A tyrosine sits on a helix of our target, a SpoVT-AbrB domain-containing protein from unclassified Candidatus Gracilibacteria, among charged and hydrophobic neighbors. What should an antibody Fv offer such a surface? Every structure and binding effect here is computed, and none has been tested experimentally.

The target: MSKDLNLKIYGLTTVGAKGQVIIPKELRNDLNVKVGVEFKVFLVEKVAFGILEKNKIKKPKSILELENYGDINIGTKFQFVIPSNIRKKLNINPGDSLIVIGKGGKGIGFIKNDKIEYLLDFIKKQTM

The starting Fv, our first lead: VH: QVQLQESGPGLVAPSQSLSITCTVSGFSLTNSAINWVRQPPGKGLEWLGMINMYGGTAYNSALKSRLSISKDNSKSQVFLKMNSLHTDDTARYYCARAIFHPMKYWGQGTTVTVSS VL: DIVLTQSPASLSASVGETVTITCRASGNIRKFLAWYQQKQGKSPQLLVYYTSELADGVPSRFSGSGSGTQYSLKINSLQPDDFGSYYCQHSLKFPYTFGGGTKLEIK

Modelled complex:
């Protein structure tokens, strides 16, 4: 129950030349992420994006506003291409680093370093 | 669609207590914090307090001794209670949903007049 | 408690002008600052959060900036619909506080 509300920082991922990122190994293991599984991609409050496995989406519960941006597949190296409209909205460019966050064994979030403090502080105040 | 609506007594005598109800729809109080803000006629906004998803609260320092915020998750209602009213407590009272943004979704507000 | 001082308290400007409203904090608020617009008779509406992030549906002629104790809201190419009151608000720590407001009147 409380595990579904806990956030864990899994480190950094670097945006590749085609706008792709790799899911960190510890996160893949913790969330049992498999190659070829489809995910829905969400814009999160104009500061981050997240992915949630398609077969787990009925009515996602979130303290954050989510805007659906379609589907992605996890490649053989646990990579996916960030949708171009998300990259434009969040000003994500090749070479950028994103902080990778797991949420309670359900979703995976990606946020630029200069926005992480705001997000974590907001969540802390929601759960204090 | 996210909605908040305040309901209060309208007119209250000094020294009495104020109770305002914020009824929400389109989201769950178990996933969101609610802030209370008031605005005296012709004046600025004043933050009163908040209640988070777990029932934790924080209050305006000057008003803390007179304020109480509580909620009923099953009824989708948040309650503001203020004791020992003064005429200076005359204001429009708002509830607002804070999620990622500080206060993105606001109710229409309810006017409370404190007068003998 | 963090005190926010807005200036000017009021101003008048013509359509098409650019205006800047400032908000000074009594201590470092580390960019935890939002701006709200309130049109007469209406509820406040969020314009900007975390100093410079525009809320959904807010025109790009609005922009926020600042750091530390000094913050500003800039409105380019002022439109008739922009008149009303503007408030800054910090969310560094509880209690949250608002600035005193800036009333913007269109000439």
């Amino acid at each position: 129950m409380s595990k579904d509300l806990n956030l864990k920082i899994y480190g950094l991922t670097t945006v590749g030349a085609k706008g792709q990122v790799i899911i960190p190994k510890e996160l893949r293991n913790d969330l049992n992420v498999k190659v070829g599984v489809e995910f829905k991609v969400f814009l999160v409050e104009k500061v981050a994006f997240g992915i949630l496995e398609k077969n787990k989406i009925k009515k996602p519960k979130s303290i954050l506003e989510l805007e659906n941006y379609g589907d992605i597949n996890i490649g053989t190296k646990f990579q996916f291409v960030i949708p171009s409209n998300i990259r434009k909205k969040l000003n994500i460019n090749p070479g950028d680093s994103l902080i990778v966050i797991g949420k309670g064994g359900k979703g995976i979030g990606f946020i630029k370093n200069d926005k992480i403090e705001y997000l974590l502080d907001f969540i802390k105040k929601q759960t204090m | 669609q996210v909605q908040l609506q305040e309901s209060g007594p309208g007119l209250v005598a000094p020294s009495q207590s104020l109770s305002i109800t914020c009824t929400v729809s389109g989201f769950s109080l178990t996933n969101s914090a609610i802030n209370w803000v008031r605005q005296p006629p012709g004046k600025g906004l004043e933050w009163l307090g908040m209640i988070n998803m777990y029932g934790g609260t924080a209050y305006n320092s000057a008003l803390k001794s007179r304020l109480s915020i509580s909620k009923d998750n099953s009824k989708s209602q948040v309650f503001l209670k203020m004791n020992s009213l003064h005429t200076d407590d005359t204001a429009r009272y708002y509830c607002a949903r804070a999620i990622f943004h500080p206060m993105k979704y606001w109710g229409q507000g309810t006017t409370v007049t404190v007068s003998s | 408690d963090i005190v926010l001082t807005q200036s000017p308290a009021s101003l008048s400007a013509s359509v098409g002008e650019t205006v800047t409203i400032t908000c000074r904090a009594s201590g470092n608020i580390r960019k935890f600052l939002a701006w709200y617009q309130q049109k007469q008779g209406k509820s406040p509406q969020l314009l900007v959060y975390y100093t410079s992030e525009l809320a959904d549906g807010v025109p790009s002629r609005f922009s926020g900036s600042g750091s530390g104790t000094q913050y500003s809201l800039k409105i380019n190419s002022l439109q008739p619909d922009d008149f009303g009151s503007y408030y800054c608000q910090h969310s560094l720590k509880f209690p949250y506080t608002f600035g005193g407001g800036t009333k913007l009147e269109i000439k």

Numbering runs sequentially along each chain. Antibody residues are marked heavy or light; all others belong to the target.

## Candidate 1

Do heavy F100D and P102D with light Y49H make a tighter or a looser binder? Looser, by prediction. Two acids enter CDR-H3 and a framework ring shrinks, but neither design docks convincingly, so contacts cannot say why.

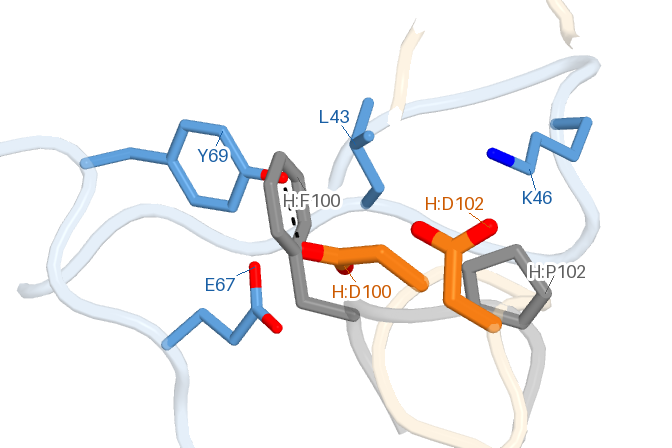
Heavy F100D and P102D, overlaid near target Lys46 and Glu67, with old side chains gray, new ones orange and target residues blue. Dashes in these pictures mark polar contacts in a single prediction; the text goes by what most predictions agree on, which may be fewer bonds.

## Candidate 2

Does heavy R97K with light F94L bind less well than the current lead? Yes, in the model. These CDR3 mutations preserve charge and hydrophobicity, respectively, and there is still no reliable complex to interpret.

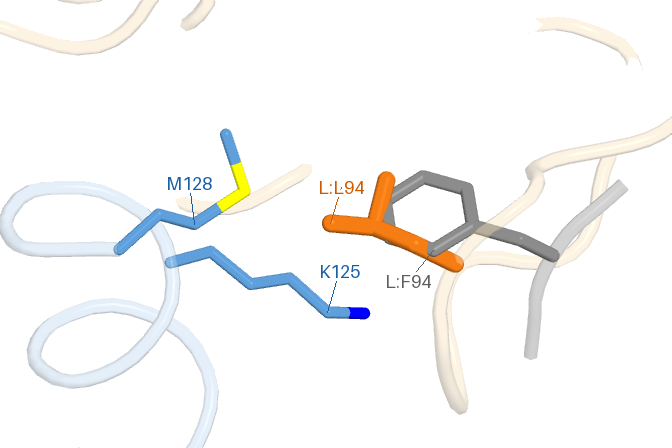
Light F94L near target Lys125 and Met128.

## Candidate 3

Is heavy I99V with light Y50T predicted to be the better binder? Yes, and a credible pose appears. Heavy Val99 grazes Glu45, Glu65 and Phe122, while light Thr50 in CDR-L2 hydrogen-bonds to Lys115 and rests against Tyr118. Either smaller side chain might ease docking. We carry both forward.

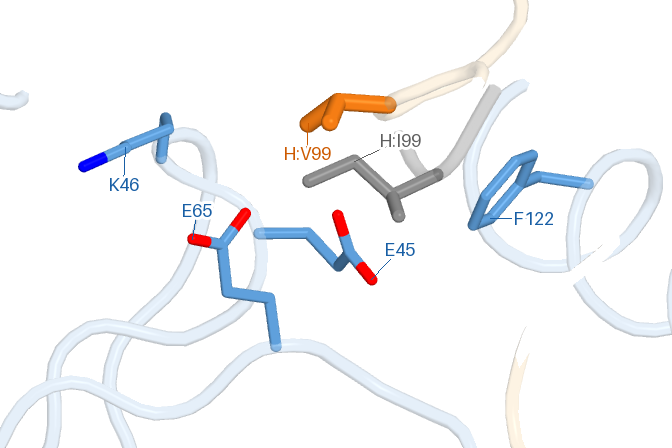
Heavy I99V, overlaid near target Glu45, Glu65 and Phe122.

## Candidate 4

Would heavy N52M and H101S be worth keeping? No, predicted binding falls sharply and the pose becomes uncertain. Heavy Asn52 in CDR-H2 had hydrogen-bonded to the backbone of Lys125 and Met128. Heavy His101 had nestled against Tyr118, Asp121 and Phe122, hydrogen-bonding to each. Methionine lacks the amide and serine the ring; either loss could matter.

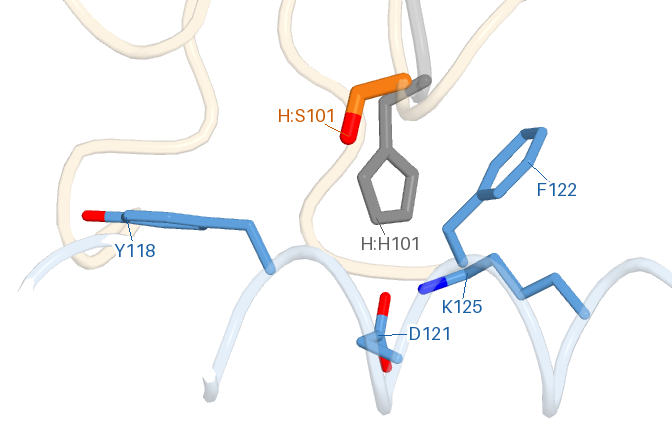
Heavy H101S, overlaid near target Tyr118, Asp121 and Phe122.

## Candidate 5

Does heavy Y54K enhance affinity, reduce it or leave it alone? It enhances predicted affinity and joins the lead. Lysine keeps the tyrosine's contact with Thr127 but leaves Ser2, and heavy His101 loses its bond to Asp121. These losses do not explain the gain.

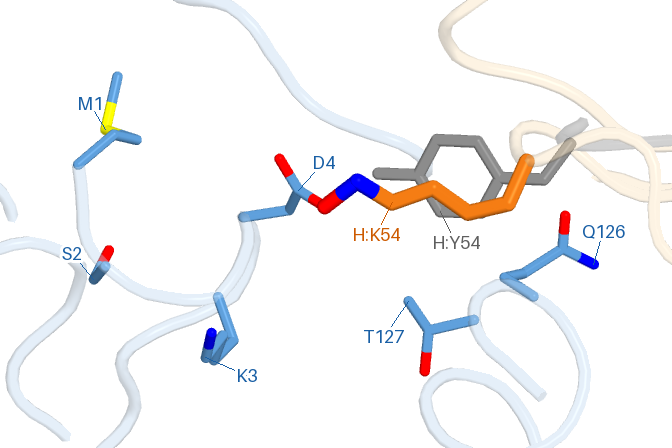
Heavy Y54K near target Ser2 and Thr127.

## Candidate 6

Is heavy F100T with light R30Y tighter or looser? Far looser in the model, with no dependable pose. Heavy Phe100 had lain against Glu45, Val47, Leu64, Tyr118 and Leu119, a largely greasy patch that threonine probably covers poorly. Light Arg30 in CDR-L1 had a salt bridge to Glu117, which tyrosine cannot make.

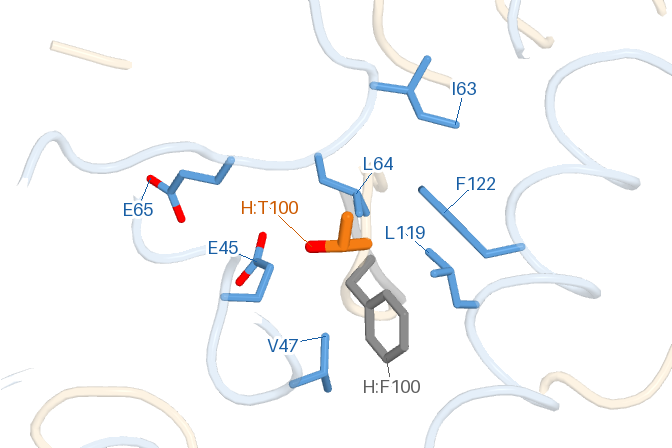
Heavy F100T, overlaid near target Val47, Leu64 and Leu119.

## Candidate 7

Do light F32W and T50A weaken binding? No, it is predicted to hold steady, and the lead stays. Light Trp32 covers Glu117, Tyr118 and Asp121 just as phenylalanine did. Light Ala50 still touches Tyr118 but gives up the Lys115 hydrogen bond, perhaps offset by a new one from heavy Phe100's backbone to Tyr118.

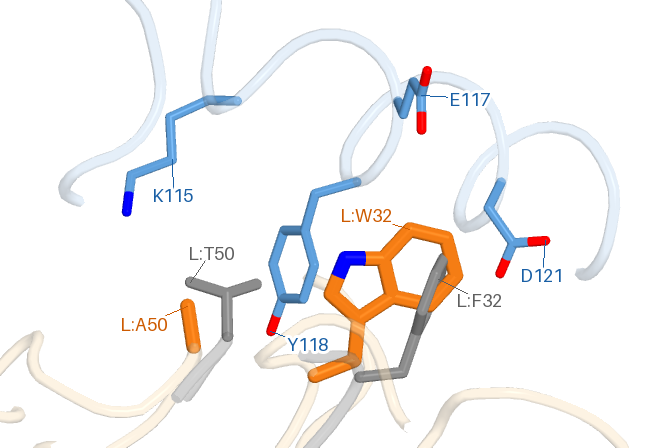
Light F32W and T50A near target Lys115, Glu117, Tyr118 and Asp121.

## Candidate 8

Should heavy M53I and F100L with light T50Y bind better? Yes, says the prediction, and all three go forward. Heavy Ile53 trades Ile63 for Thr127 and adds a backbone hydrogen bond with Gln126. Heavy Leu100 trades Leu64 for Phe122, its backbone bonding to Tyr118. The restored light Tyr50 lies against Lys115 and Tyr118 and bonds to Asp114's backbone. So threonine there is unnecessary, though no single mutation can claim the gain.

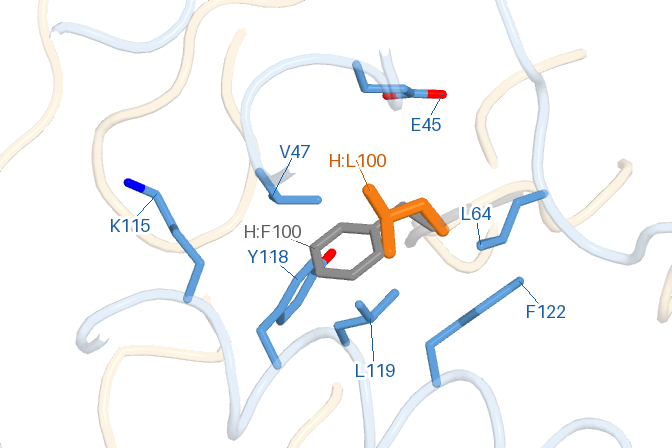
Heavy F100L near target Val47, Leu64, Tyr118 and Phe122.

## Candidate 9

Is light L92Y worth adopting? Not especially; predicted binding hardly moves, so the lead stands. This CDR-L3 position bonds to Lys125 through its backbone, which leucine and tyrosine provide equally.

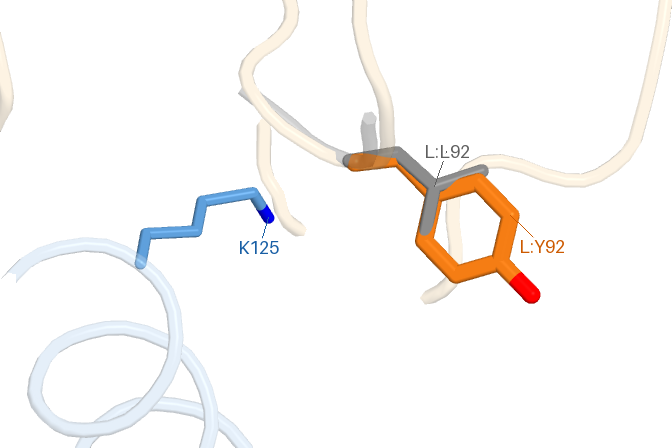
Light L92Y near target Lys125.

## Candidate 10

How would you classify heavy L100F with light Y49S and Y50W? As reducing predicted affinity. Heavy Phe100 regains Leu64, but light Ser49 abandons Lys46 and Tyr118, and light Trp50 loses the bond to Asp114's backbone. Heavy Lys104's salt bridge to Glu45 also goes. The two light tyrosines may suit this spot by combining a packing ring with a hydroxyl that reaches target backbone.

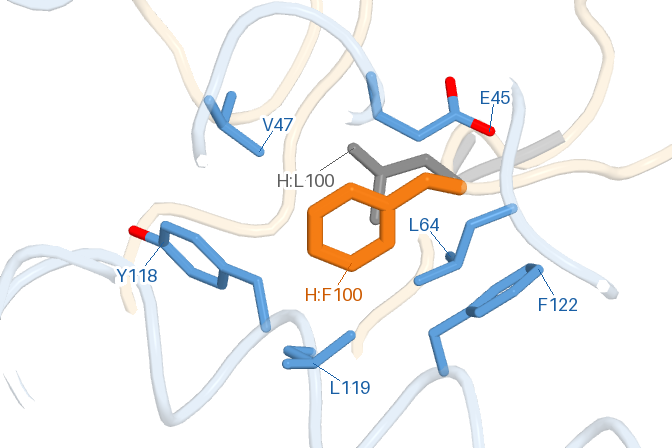
Heavy L100F near target Val47, Leu64 and Phe122.

## Candidate 11

Do light E53D, L92Y and K93T tighten or loosen binding? Neither, by prediction, and we keep the lead. The shorter light Asp53 packs less on Lys115 but preserves their salt bridge, suggesting that charge matters more than length. Light Tyr92 keeps the backbone bond to Lys125, which light 93 only brushes, before and after.

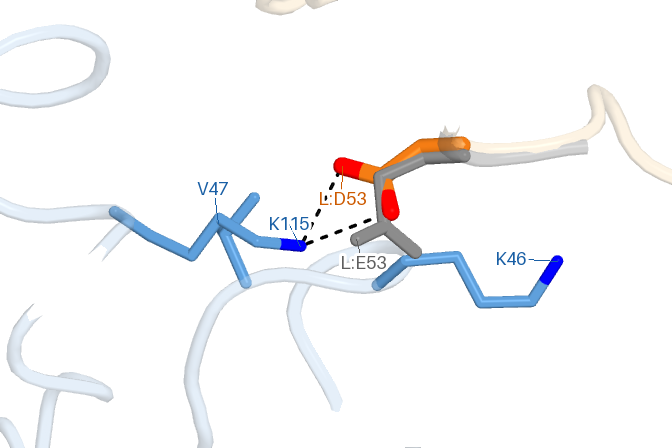
Light E53D near target Lys46 and Lys115.

## Candidate 12

Does heavy A98Y with L100W bind less well? Yes, much less well in the model. Heavy Tyr98 presses on Phe122, which alanine only skimmed, and heavy Trp100 retains leucine's partners. Yet heavy Val99 and Tyr105 lose Glu65, and heavy Lys104 loses Glu45. The added bulk may displace CDR-H3 from these acids.

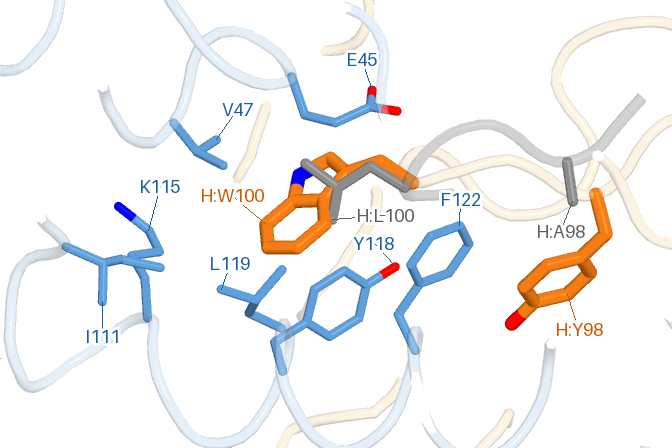
Heavy L100W and A98Y near target Glu45, Tyr118 and Phe122.

## Candidate 13

Is heavy K54Q with light E53Y predicted to be better? No, far worse. Heavy Gln54 still meets Thr127, but neighboring heavy Ile53 loses its backbone bond with Gln126. Light Tyr53 leaves Lys46 and replaces the Lys115 salt bridge with a hydrogen bond, plausibly a poor exchange beside two lysines.

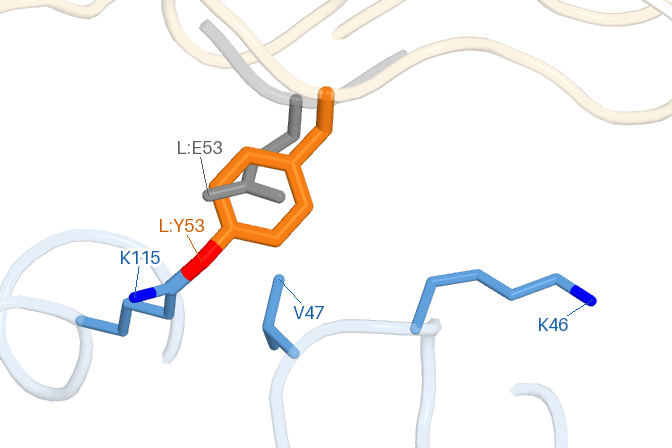
Light E53Y near target Lys46 and Lys115.

## Candidate 14

Would you keep heavy N52D, K54R and L100V? No; modeled binding drops steeply and no trustworthy pose remains. Aspartate cannot donate hydrogen bonds to backbone carbonyls as asparagine can, arginine brings a broader tip toward Thr127, and valine reaches less far toward the hydrophobic patch. Any of these could contribute.

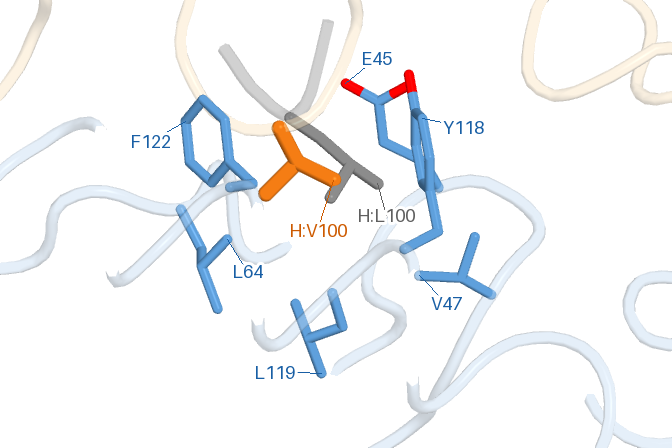
Heavy L100V, overlaid near target Val47, Leu119 and Phe122.

## Candidate 15

Where do heavy N52S and Y105L with light F32P fall: enhancing, reducing or neutral? Strongly reducing, by prediction. Heavy Ser52 touches Met128 but loses asparagine's backbone bonds. Heavy Leu105 lacks the hydroxyl that held Glu65, and light Pro32 lets go of Glu117, Tyr118 and Asp121. Three separate footholds weaken together.

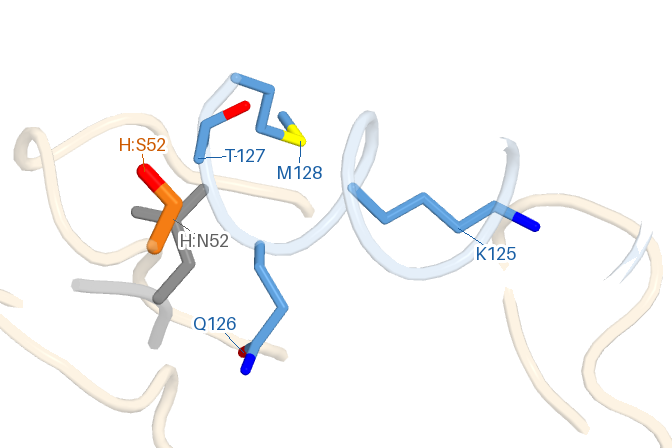
Heavy N52S near target Lys125 and Met128.

## Candidate 16

Are heavy A98I and H101W with light E53Y tighter or looser? Much looser, as modeled. Heavy Ile98 leans on Phe122, while heavy Trp101 meets Lys46 instead of histidine's faint contacts with Tyr118 and Phe122. Light Tyr53 again forfeits the salt bridge. Heavy Lys104 loses both Glu45 and Glu65, again suggesting that bulk unsettles CDR-H3.

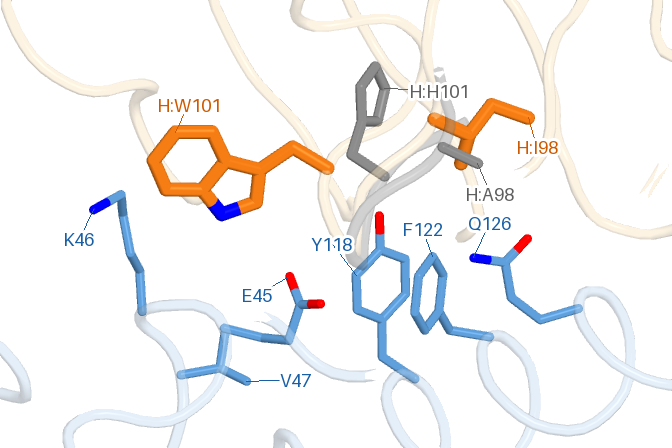
Heavy H101W and A98I near target Lys46, Tyr118 and Phe122.

## Candidate 17

Does heavy M103L with light T51A and L92Y bind less well? No, it is predicted to bind better and becomes the lead. Heavy 103 and light 51 make no lasting target contact before or after, and light Tyr92, neutral alone, keeps the Lys125 bond. The effect may be indirect: heavy Asn52 and His101 gain bonds to the backbone of Gln126 and Tyr118, respectively, although heavy Leu100 loses some contacts.

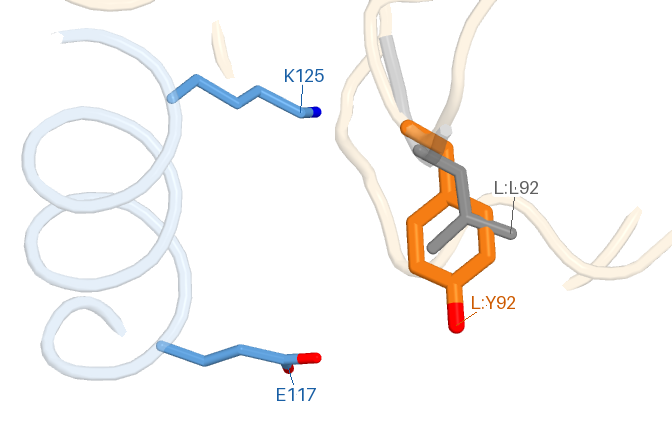
Light L92Y near target Glu117 and Lys125.

## What this target wants

Candidate 17 is the best overall, confidently posed and predicted to bind far better than the start. It carries heavy M53I, Y54K, I99V, F100L and M103L, with light T51A and L92Y.

Its sequence: VH: QVQLQESGPGLVAPSQSLSITCTVSGFSLTNSAINWVRQPPGKGLEWLGMINIKGGTAYNSALKSRLSISKDNSKSQVFLKMNSLHTDDTARYYCARAVLHPLKYWGQGTTVTVSS VL: DIVLTQSPASLSASVGETVTITCRASGNIRKFLAWYQQKQGKSPQLLVYYASELADGVPSRFSGSGSGTQYSLKINSLQPDDFGSYYCQHSYKFPYTFGGGTKLEIK

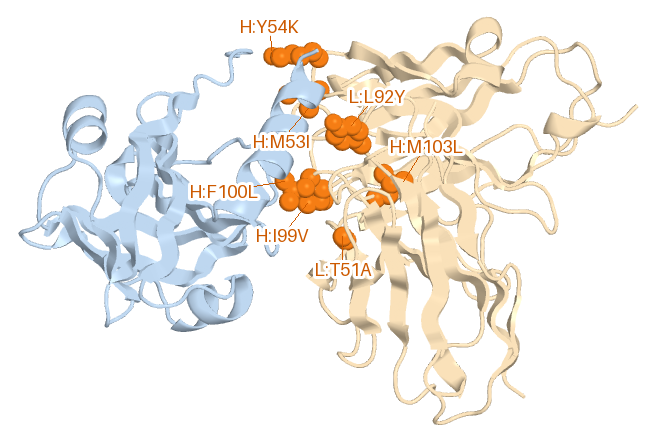
The final complex, with the target pale blue, the binder pale orange and side chains changed from the start as orange spheres.

The predictions favor surrounding Tyr118 with a medium-sized hydrophobe at heavy 100, which also reaches Val47 and Phe122, histidine at heavy 101, and aromatic rings at light 32 and 50. Tyrosines at light 49 and 50 and asparagine at heavy 52 supply hydrogen bonds to target backbone. Nearby, lysine is preferred to tyrosine at heavy 54.

They also favor matched charges: heavy Arg97 and Lys104, helped by heavy Tyr105, at the Glu45 and Glu65 patch; light Arg30 at Glu117; and an acid at light 53 facing Lys115. Light 92 works through its backbone and accepts leucine or tyrosine.

What should we avoid? The evidence comes from combined mutations, but the predictions disfavor bulk at heavy 98, tryptophan or short side chains at heavy 100, replacing heavy Asn52 or His101, and trading a salt bridge for an uncharged ring.